# Designing a nanobody against a Marinobacter DUF2384 protein

The target is a DUF2384 domain-containing protein from Marinobacter.

Target sequence: MATPEESLSVLREKASHEALEMFNGNQDDADRWWNNPVLGLGHKTPVECMETREGIDRVRTLIARLEHGILI

Starting nanobody, numbered sequentially along the chain: EVQLVESGGGLVQPGGSLRLSCAASGFPEDPELMSWVRQAPGKGLEWIGRIIGPDIANYNPSLKSLVTISRDNSKNTLYLQMNSLRAEDTATYYCATIEIDESGEIVSYYWGQGTTVTVSS

Predicted structure:
Amino acid sequence: MATPEESLSVLREKASHEALEMFNGNQDDADRWWNNPVLGLGHKTPVECMETREGIDRVRTLIARLEHGILI
Amino acid sequence: EVQLVESGGGLVQPGGSLRLSCAASGFPEDPELMSWVRQAPGKGLEWIGRIIGPDIANYNPSLKSLVTISRDNSKNTLYLQMNSLRAEDTATYYCATIEIDESGEIVSYYWGQGTTVTVSS
């Protein structure tokens, strides 16, 4: 039959962990990112995007792209 | 045409300070991520730090006390302030960025030509 899908709360937790890793475990920096408009999200804040699966997926994808940016 | 142009390099005495600039032009929107990277002669690339959004900077832990990354109000210029410089800080300094559009897609990767800093008496 259908497989259970991950809940919004599980997806939000994954996004939260991924953002924290992007800032090397600095929660204050991650929190500032969460609450400021972001170009890659159409100038919405990342927290505004957490209400839907689509929004969470956009945020997690953006984090992955920023992580694979110029870092060596 | 998108360009990154570093400036401010030169000869500086040990213990001195220097501020490097990276002028960004040709971007339709301010870049989401901008980074400073350096390469000492005969060595590999070493990440210095990055700024995400308007002013959130992360640093290489080994350099954190010596450097500050900032953006100006126009968001077209990235700065690297370096203090207490030592001979091992001699390197070519590059700024780099990724261009991400409003839908979150990577458009391209950009690197400047670099600016050379020599720390010597």

All structures and binding changes here are computed predictions, not laboratory measurements.

## 1. Asn58 to Trp, Ile98 to Phe

The candidate with Asn58 to Trp and Ile98 to Phe looks like a worse binder in the prediction than the starting design, our initial reference. In the reference, Asn58 in CDR2 rests on target Phe23, and Ile98 in CDR3 fits against target Leu66, Gly69 and Ile70. Aromatic rings may be too bulky here, but the candidate has no reliable pose to confirm this.

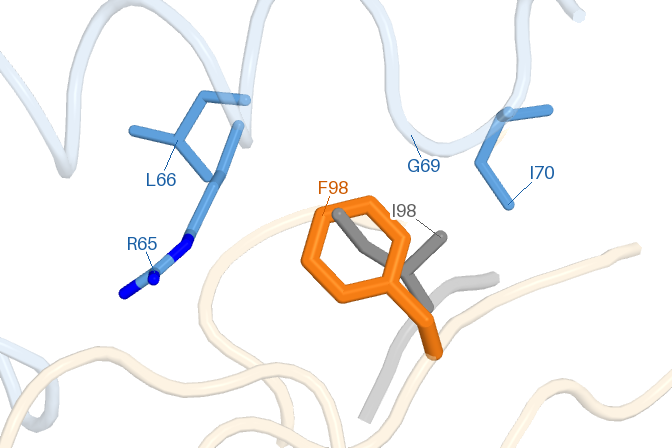
Ile98 to Phe, with the old side chain in gray, the new one in orange, and target Arg65, Leu66, Gly69 and Ile70 in blue. Throughout, dashed lines are the polar contacts of just the one model drawn; the discussion ignores those that don't recur across predictions.

## 2. Asp55 to Gln, Asn58 to Leu

Swapping Asp55 to Gln and Asn58 to Leu in CDR2 has essentially no predicted effect on binding, so the reference stays. Neutral Gln55 gives up the salt bridge to target Arg32, while Leu58 keeps the contact with target Phe23. Either the bridge contributes little, or the more hydrophobic leucine offsets its loss.

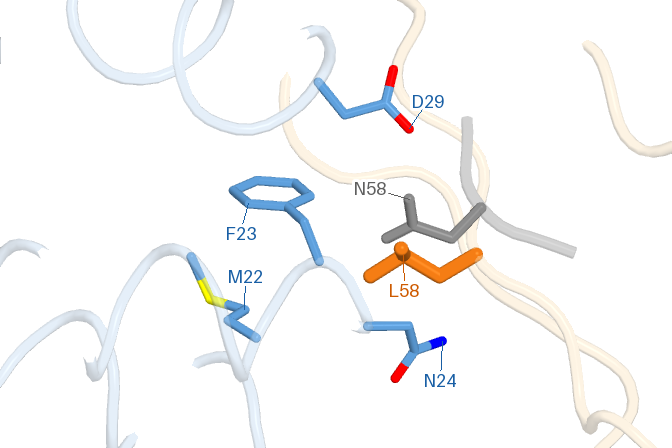
Asn58 to Leu beside target Met22, Phe23, Asn24 and Asp29.

## 3. Glu29 to Ile, Ala96 to Thr

Compared with the reference, the binder carrying Glu29 to Ile and Ala96 to Thr shows a large loss of predicted affinity. Glu29 in CDR1 normally lies against target Leu39, and Ala96 in CDR3 against target Ile70. Both replacements branch close to the backbone and could crowd these contacts, though the new complex is too uncertain to tell.

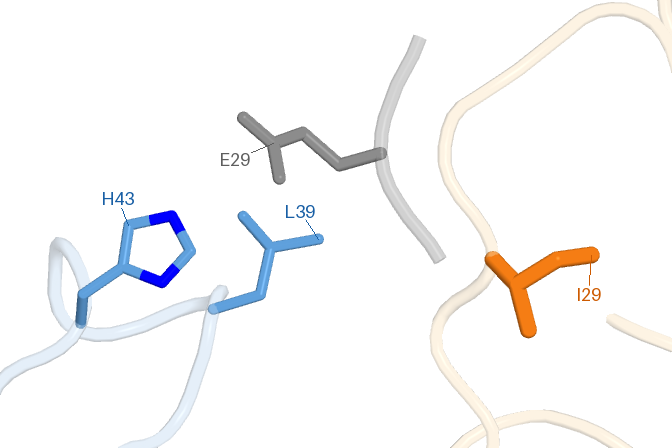
Glu29 to Ile, laid onto the reference pose, near target Leu39 and His43.

## 4. Glu32 to Arg, Glu102 to Tyr, Gly104 to Asp

With Glu32 to Arg, Glu102 to Tyr and Gly104 to Asp, binding is expected to deteriorate sharply. In the reference, Glu32 in CDR1 touches target Val38 and Leu66. In CDR3, Glu102 hydrogen-bonds to target His43 and, through its backbone, to target Gly42 and Arg58. The Gly104 backbone bonds to target Gly40 and Arg65.

No dependable pose emerges for the candidate. Glycine allows backbone shapes that other residues resist, so replacing it may disturb this network, but the charge reversal or the new ring could matter as much.

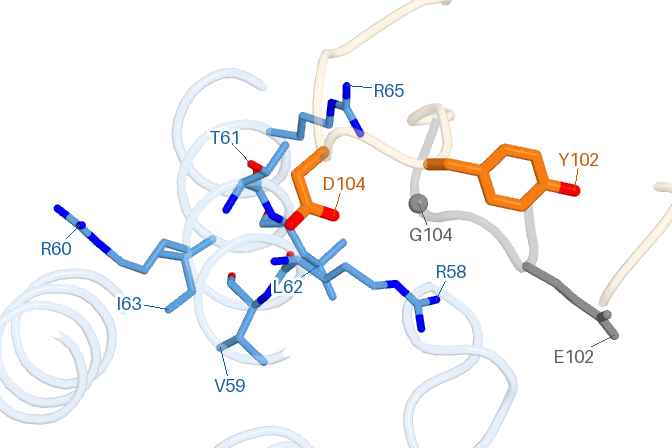
Glu102 to Tyr and Gly104 to Asp, laid onto the reference pose, near target Arg58, Thr61, Leu62 and Arg65.

## 5. Ile56 to Val, Ser103 to Arg

According to the prediction, the candidate with Ile56 to Val and Ser103 to Arg binds about as well as the reference, and neither swap is kept. Ile56 in CDR2 covers target Phe23, Asp29, Arg32 and Trp33, whereas the shorter valine reaches only the first two. Arg103 in CDR3, like serine, only grazes the target.

Elsewhere, CDR1 loses some packing, and binder Asp55 leaves target Arg32 for the like-charged target Asp29. A new hydrogen bond from the binder's Ala57 backbone to target Asn24 may compensate.

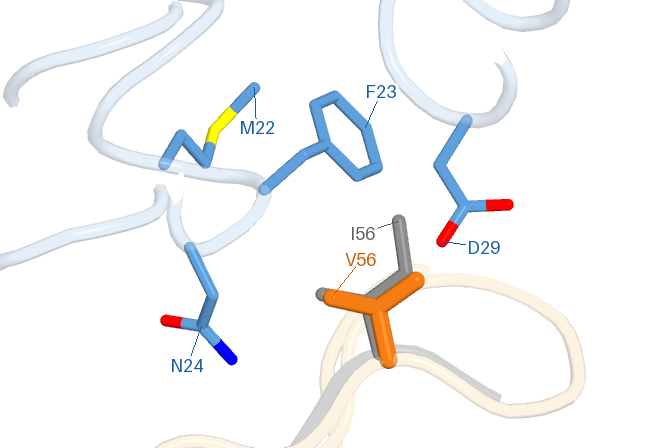
Ile56 to Val, with the old binder laid onto the new pose, near target Met22, Phe23, Asn24 and Asp29.

## 6. Asp55 to Leu, Asp101 to Asn, Tyr109 to Thr

The candidate with Asp55 to Leu, Asp101 to Asn and Tyr109 to Thr is modelled as a better binder and becomes the reference. Leu55 trades the salt bridge with target Arg32 for packing against target Phe23 and Asp29. In CDR3, position 101 stays peripheral, and Thr109 only brushes target Gly69, where tyrosine sat firmly. The new packing or the removal of two negative charges may help, but the swaps cannot be credited separately.

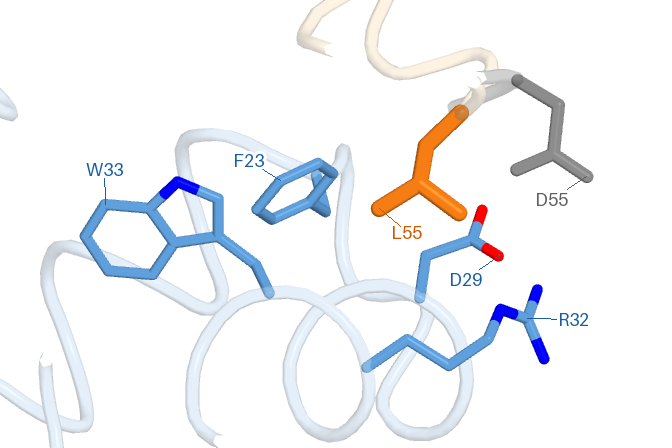
Asp55 to Leu, with the old binder laid onto the new pose, near target Phe23, Asp29, Arg32 and Trp33.

## 7. Glu32 to Leu, Ala57 to Trp

Swapping Glu32 to Leu and Ala57 to Trp greatly weakens predicted binding. In this reference, Glu32 makes only glancing contact, while Ala57 in CDR2 sits against target Phe23. Tryptophan may not fit where a methyl group does, although the candidate cannot be placed reliably enough to check.

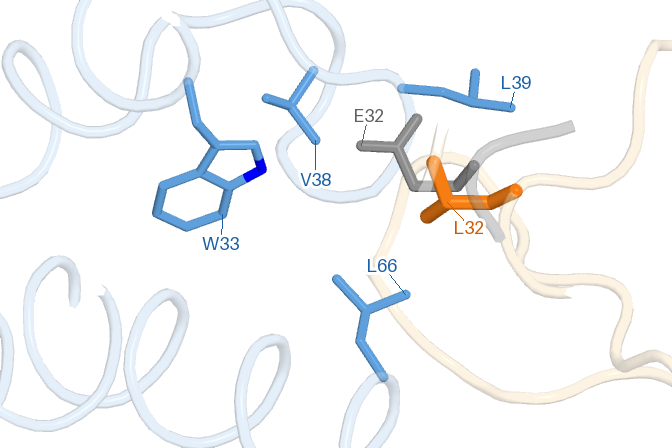
Glu32 to Leu near target Trp33, Val38, Leu39 and Leu66.

## 8. Arg50 to Phe, Ala57 to Val, Ile100 to Val

Relative to the reference, the binder carrying Arg50 to Phe, Ala57 to Val and Ile100 to Val shows a large drop in computed affinity. Arg50 in CDR2 donates a hydrogen bond to the backbone of target Glu67, which a phenyl ring cannot do. Val57 adds bulk beside target Phe23, and Val100 shortens a CDR3 side chain that meets target Leu62 and Leu66. Without a trustworthy pose, all three remain possible causes.

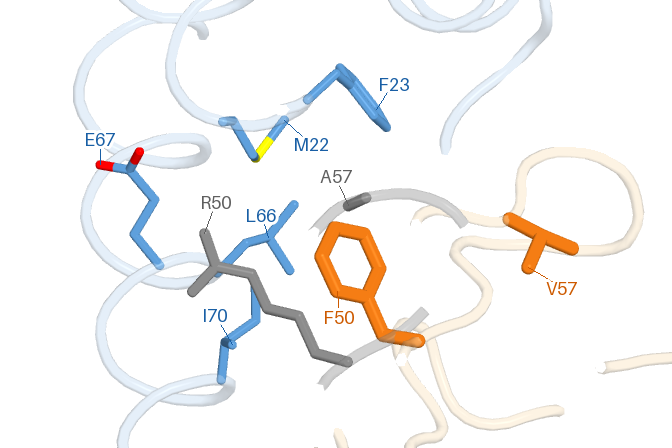
Arg50 to Phe and Ala57 to Val near target Met22, Phe23, Leu66, Glu67 and Ile70.

## 9. Glu29 to Asn, Asn101 to Val, Glu102 to Leu

For the candidate with Glu29 to Asn, Asn101 to Val and Glu102 to Leu, modelled binding deteriorates. Both glutamates lie against target Leu39 and hydrogen-bond to target His43. Asn29 holds neither contact, while Leu102 keeps its backbone bonds but loses the Leu39 packing and the His43 bond. Val101 remains marginal.

Binder Ile100 also leaves target Leu62, although binder Trp111 gains target Ile72. The patch around target His43 seems to suit long, polar side chains.

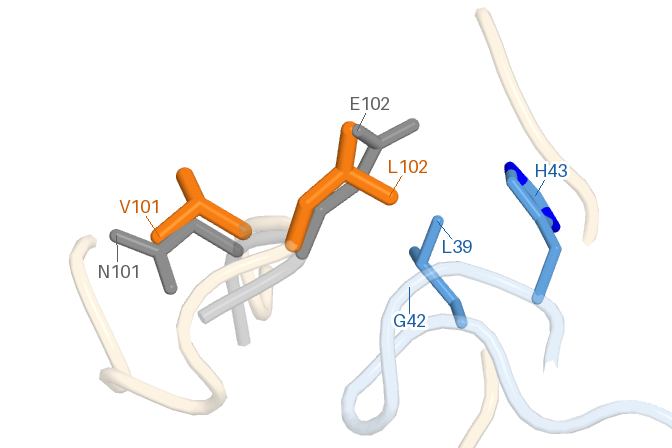
Glu102 to Leu and Asn101 to Val beside target Leu39, Gly42 and His43.

## 10. Glu29 to Met, Arg50 to Tyr, Glu105 to Tyr

The prediction has the candidate with Glu29 to Met, Arg50 to Tyr and Glu105 to Tyr binding far worse than the reference. The first two swaps replace side chains that hydrogen-bond to target His43 and Glu67, whereas Glu105 in CDR3 hardly reaches target Arg65. Losing those bonds is a plausible cause, but the new contacts cannot be established.

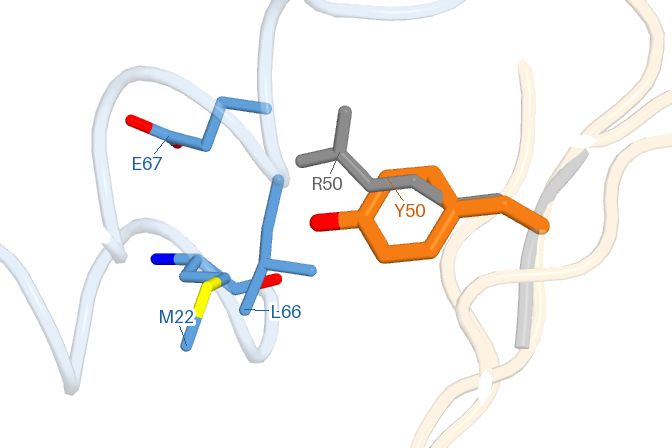
Arg50 to Tyr, laid onto the reference pose, near target Met22, Leu66 and Glu67.

## 11. Leu55 to Gln, Ala96 to Trp, Glu102 to Phe

As modelled, the candidate with Leu55 to Gln, Ala96 to Trp and Glu102 to Phe looks like a much worse binder than the reference. It finds no convincing pose, so we can only reason from chemistry. Gln55 is a more polar partner for target Phe23, Trp96 needs far more room beside target Ile70, and Phe102 cannot reproduce the hydrogen bond to target His43.

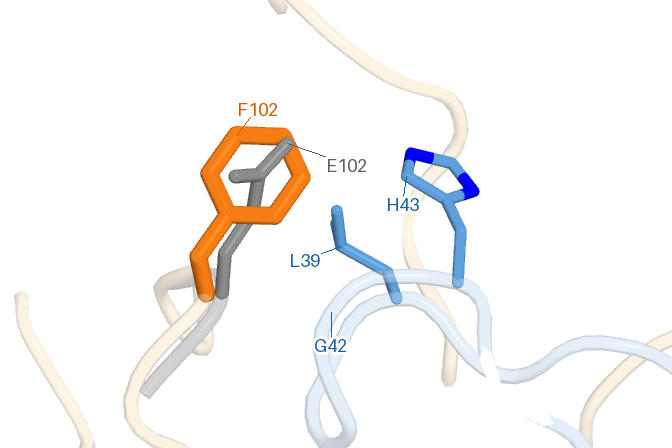
Glu102 to Phe beside target Leu39, Gly42 and His43.

## 12. Leu55 to Asp, Glu102 to Asp, Ser103 to Asn

Together, Leu55 to Asp, Glu102 to Asp and Ser103 to Asn weaken predicted binding. Asp55 exchanges leucine's packing for the salt bridge to target Arg32, and position 103 stays at the fringe. Asp102 keeps its charge and backbone bonds but, being one carbon shorter, loses target Leu39 and His43. This suggests that charge alone is not enough at position 102.

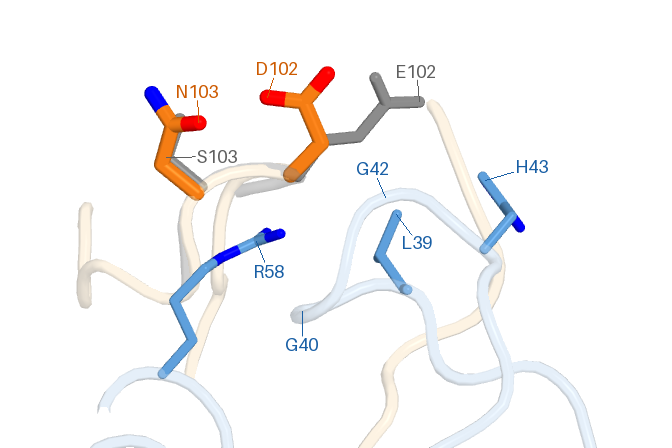
Glu102 to Asp and Ser103 to Asn near target Leu39, Gly40, Gly42, His43 and Arg58.

## 13. Pro28 to Thr, Asn58 to Val

In comparison to the reference, the binder carrying Pro28 to Thr and Asn58 to Val shows a gain in predicted affinity, and both swaps are carried forward. Val58 replaces a hydrogen bond to the backbone of target Met22 with packing against target Phe23, and the binder's Tyr59 backbone gains a bond to target Asn24.

A compact hydrophobic group plausibly suits the aromatic ring. Position 28 in CDR1 has no lasting contact before or after, but could act through loop shape.

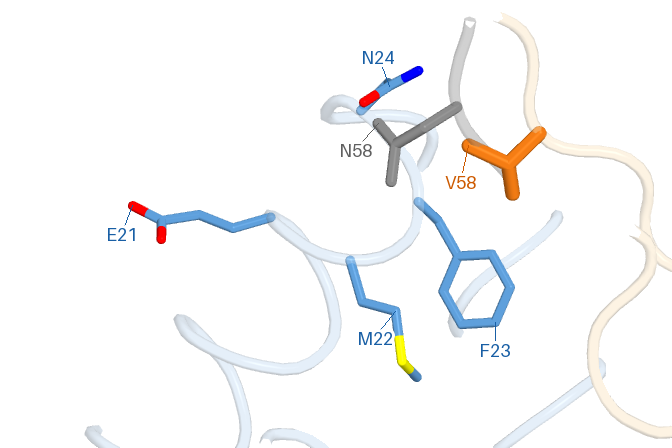
Asn58 to Val beside target Glu21, Met22, Phe23 and Asn24.

## 14. Ala96 to Trp, Ile106 to Leu

With Ala96 to Trp and Ile106 to Leu, binding is expected to fall below that of the new reference. Trp96 contacts target Gly69 and Ile72 instead of Ile70, and Leu106 in CDR3 loses isoleucine's contact with target Arg65. Binder Arg50 gains packing, but binder Glu32, Leu33 and Ile98 each lose a contact, as if the large ring unsettles its surroundings.

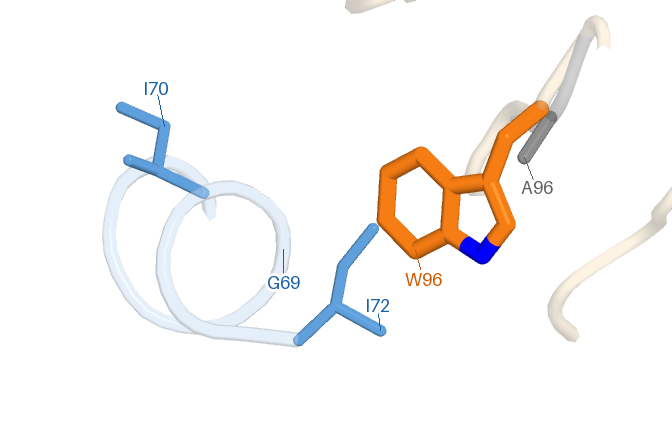
Ala96 to Trp beside target Gly69, Ile70 and Ile72.

## 15. Val58 to Asn, Glu102 to Asp, Glu105 to Asp

According to the prediction, the candidate with Val58 to Asn, Glu102 to Asp and Glu105 to Asp binds worse than the reference. Asn58 hydrogen-bonds to target Met22 and Asn24, and Asp105 forms a salt bridge with target Arg65. However, position 58 leaves target Phe23, and Asp102 again falls short of target Leu39 and His43. The added polar bonds apparently do not repay these losses, perhaps because exposed polar groups already bond well with water.

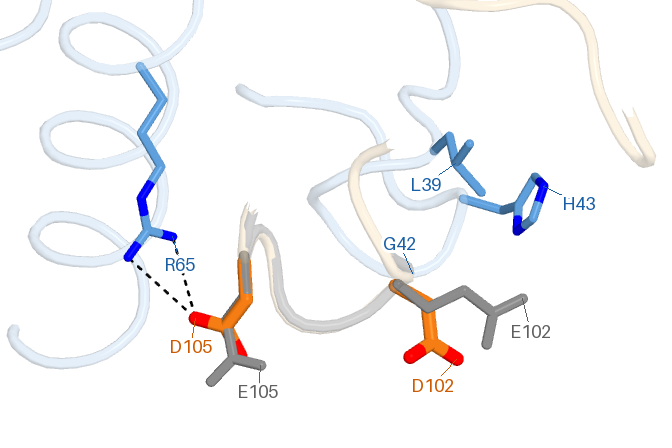
Glu102 to Asp and Glu105 to Asp near target Leu39, Gly42, His43 and Arg65.

## 16. Glu29 to Gly, Leu55 to Val

Swapping Glu29 to Gly and Leu55 to Val weakens computed binding. Glycine has no side chain to lay against target Leu39, and binder Glu32 also loses its packing and hydrogen bond with that residue. Position 55 only skims target Arg32 before and after, so the CDR1 swap is the likelier cause.

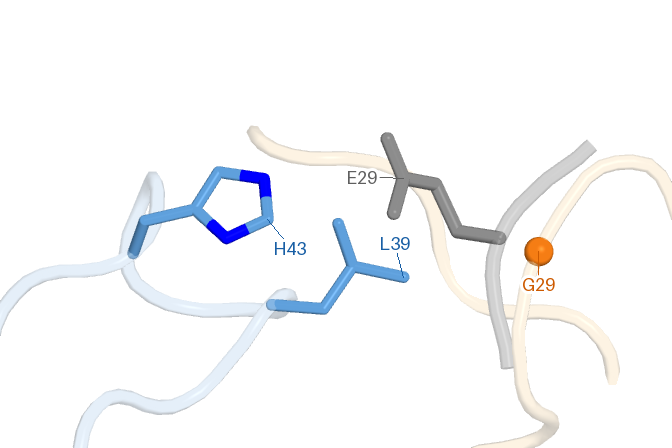
Glu29 to Gly near target Leu39 and His43.

## 17. Asp30 to Pro, Leu55 to Asp, Ala57 to Pro

The candidate with Asp30 to Pro, Leu55 to Asp and Ala57 to Pro looks like a better binder in the prediction and becomes the reference. Asp55 turns a faint contact with target Arg32 into a salt bridge, and binder Ile100 gains packing against target Leu66.

Pro30 makes no stable contact and Pro57 only grazes target Asp29, but prolines may stiffen CDR1 and CDR2 in useful shapes. Since Asp55 also appears in candidate 12, its value may depend on the accompanying residues.

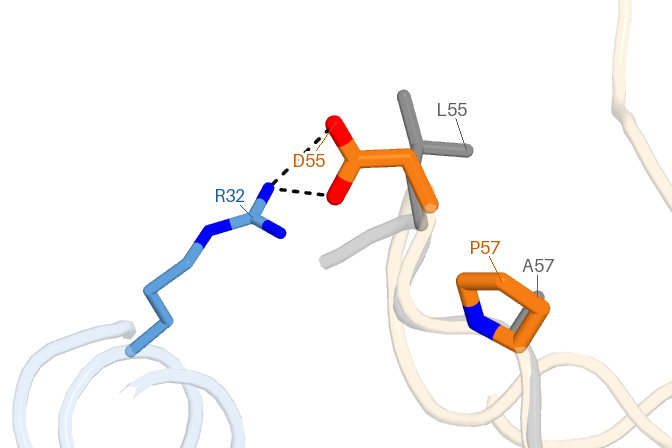
Leu55 to Asp and Ala57 to Pro near target Arg32.

## 18. Ala96 to Phe, Gly104 to Gln

Swapping Ala96 to Phe and Gly104 to Gln weakens predicted binding, so the reference stays. Phe96 touches target Gly69 as well as Ile70, and Gln104 adds packing against target Arg58, Thr61 and Leu62. CDR1 gains contacts too.

However, position 104 loses its backbone-to-backbone pairing with target Gly40, binder framework residues Leu45 and Trp47 release target Ile72, and the Asp55 salt bridge breaks. Extra bulk seems to add local contacts at the expense of the overall fit.

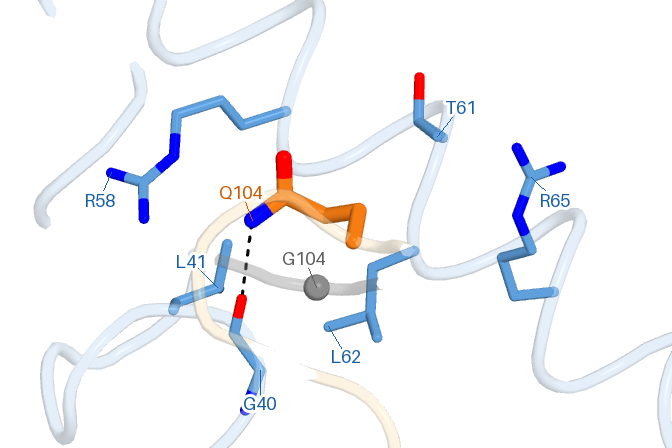
Gly104 to Gln among target Gly40, Leu41, Arg58, Thr61, Leu62 and Arg65.

## What this target wants from a binder

The best design is candidate 17: EVQLVESGGGLVQPGGSLRLSCAASGFTEPPELMSWVRQAPGKGLEWIGRIIGPDIPVYNPSLKSLVTISRDNSKNTLYLQMNSLRAEDTATYYCATIEINESGEIVSTYWGQGTTVTVSS

It differs from the start by Pro28 to Thr, Asp30 to Pro, Ala57 to Pro, Asn58 to Val, Asp101 to Asn and Tyr109 to Thr. Its predicted binding is far better than the starting design's, with moderate confidence in the modelled interface.

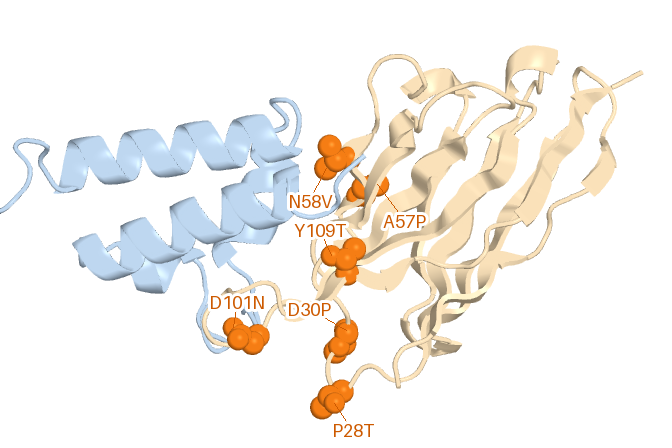
The final complex, with the target in pale blue, the binder in pale orange and the side chains that differ from the start as orange spheres.

Every candidate combines swaps, so preferences at single positions are inferences. The predictions favor hydrophobic cover for two target patches. Binder Ile52, Ile56 and Val58 gather around target Phe23. Binder Leu33, Ala96, Ile98 and Ile100, with framework Val37, Leu45, Trp47 and Trp111, cover target Leu62, Leu66, Ile70 and Ile72.

Along the target's loop from Leu39 to His43, they favor glutamates at binder positions 29, 32 and 102 and glycine at 104, providing both reach and backbone pairing. Binder Ile106 rests on target Arg65. Position 55 is more flexible, accepting leucine or an aspartate paired with target Arg32.

The predictions argue against enlarging binder Ala96 or Gly104, replacing those glutamates (even with aspartate at 102), and putting aromatic rings at binder positions 50, 57, 58 or 98.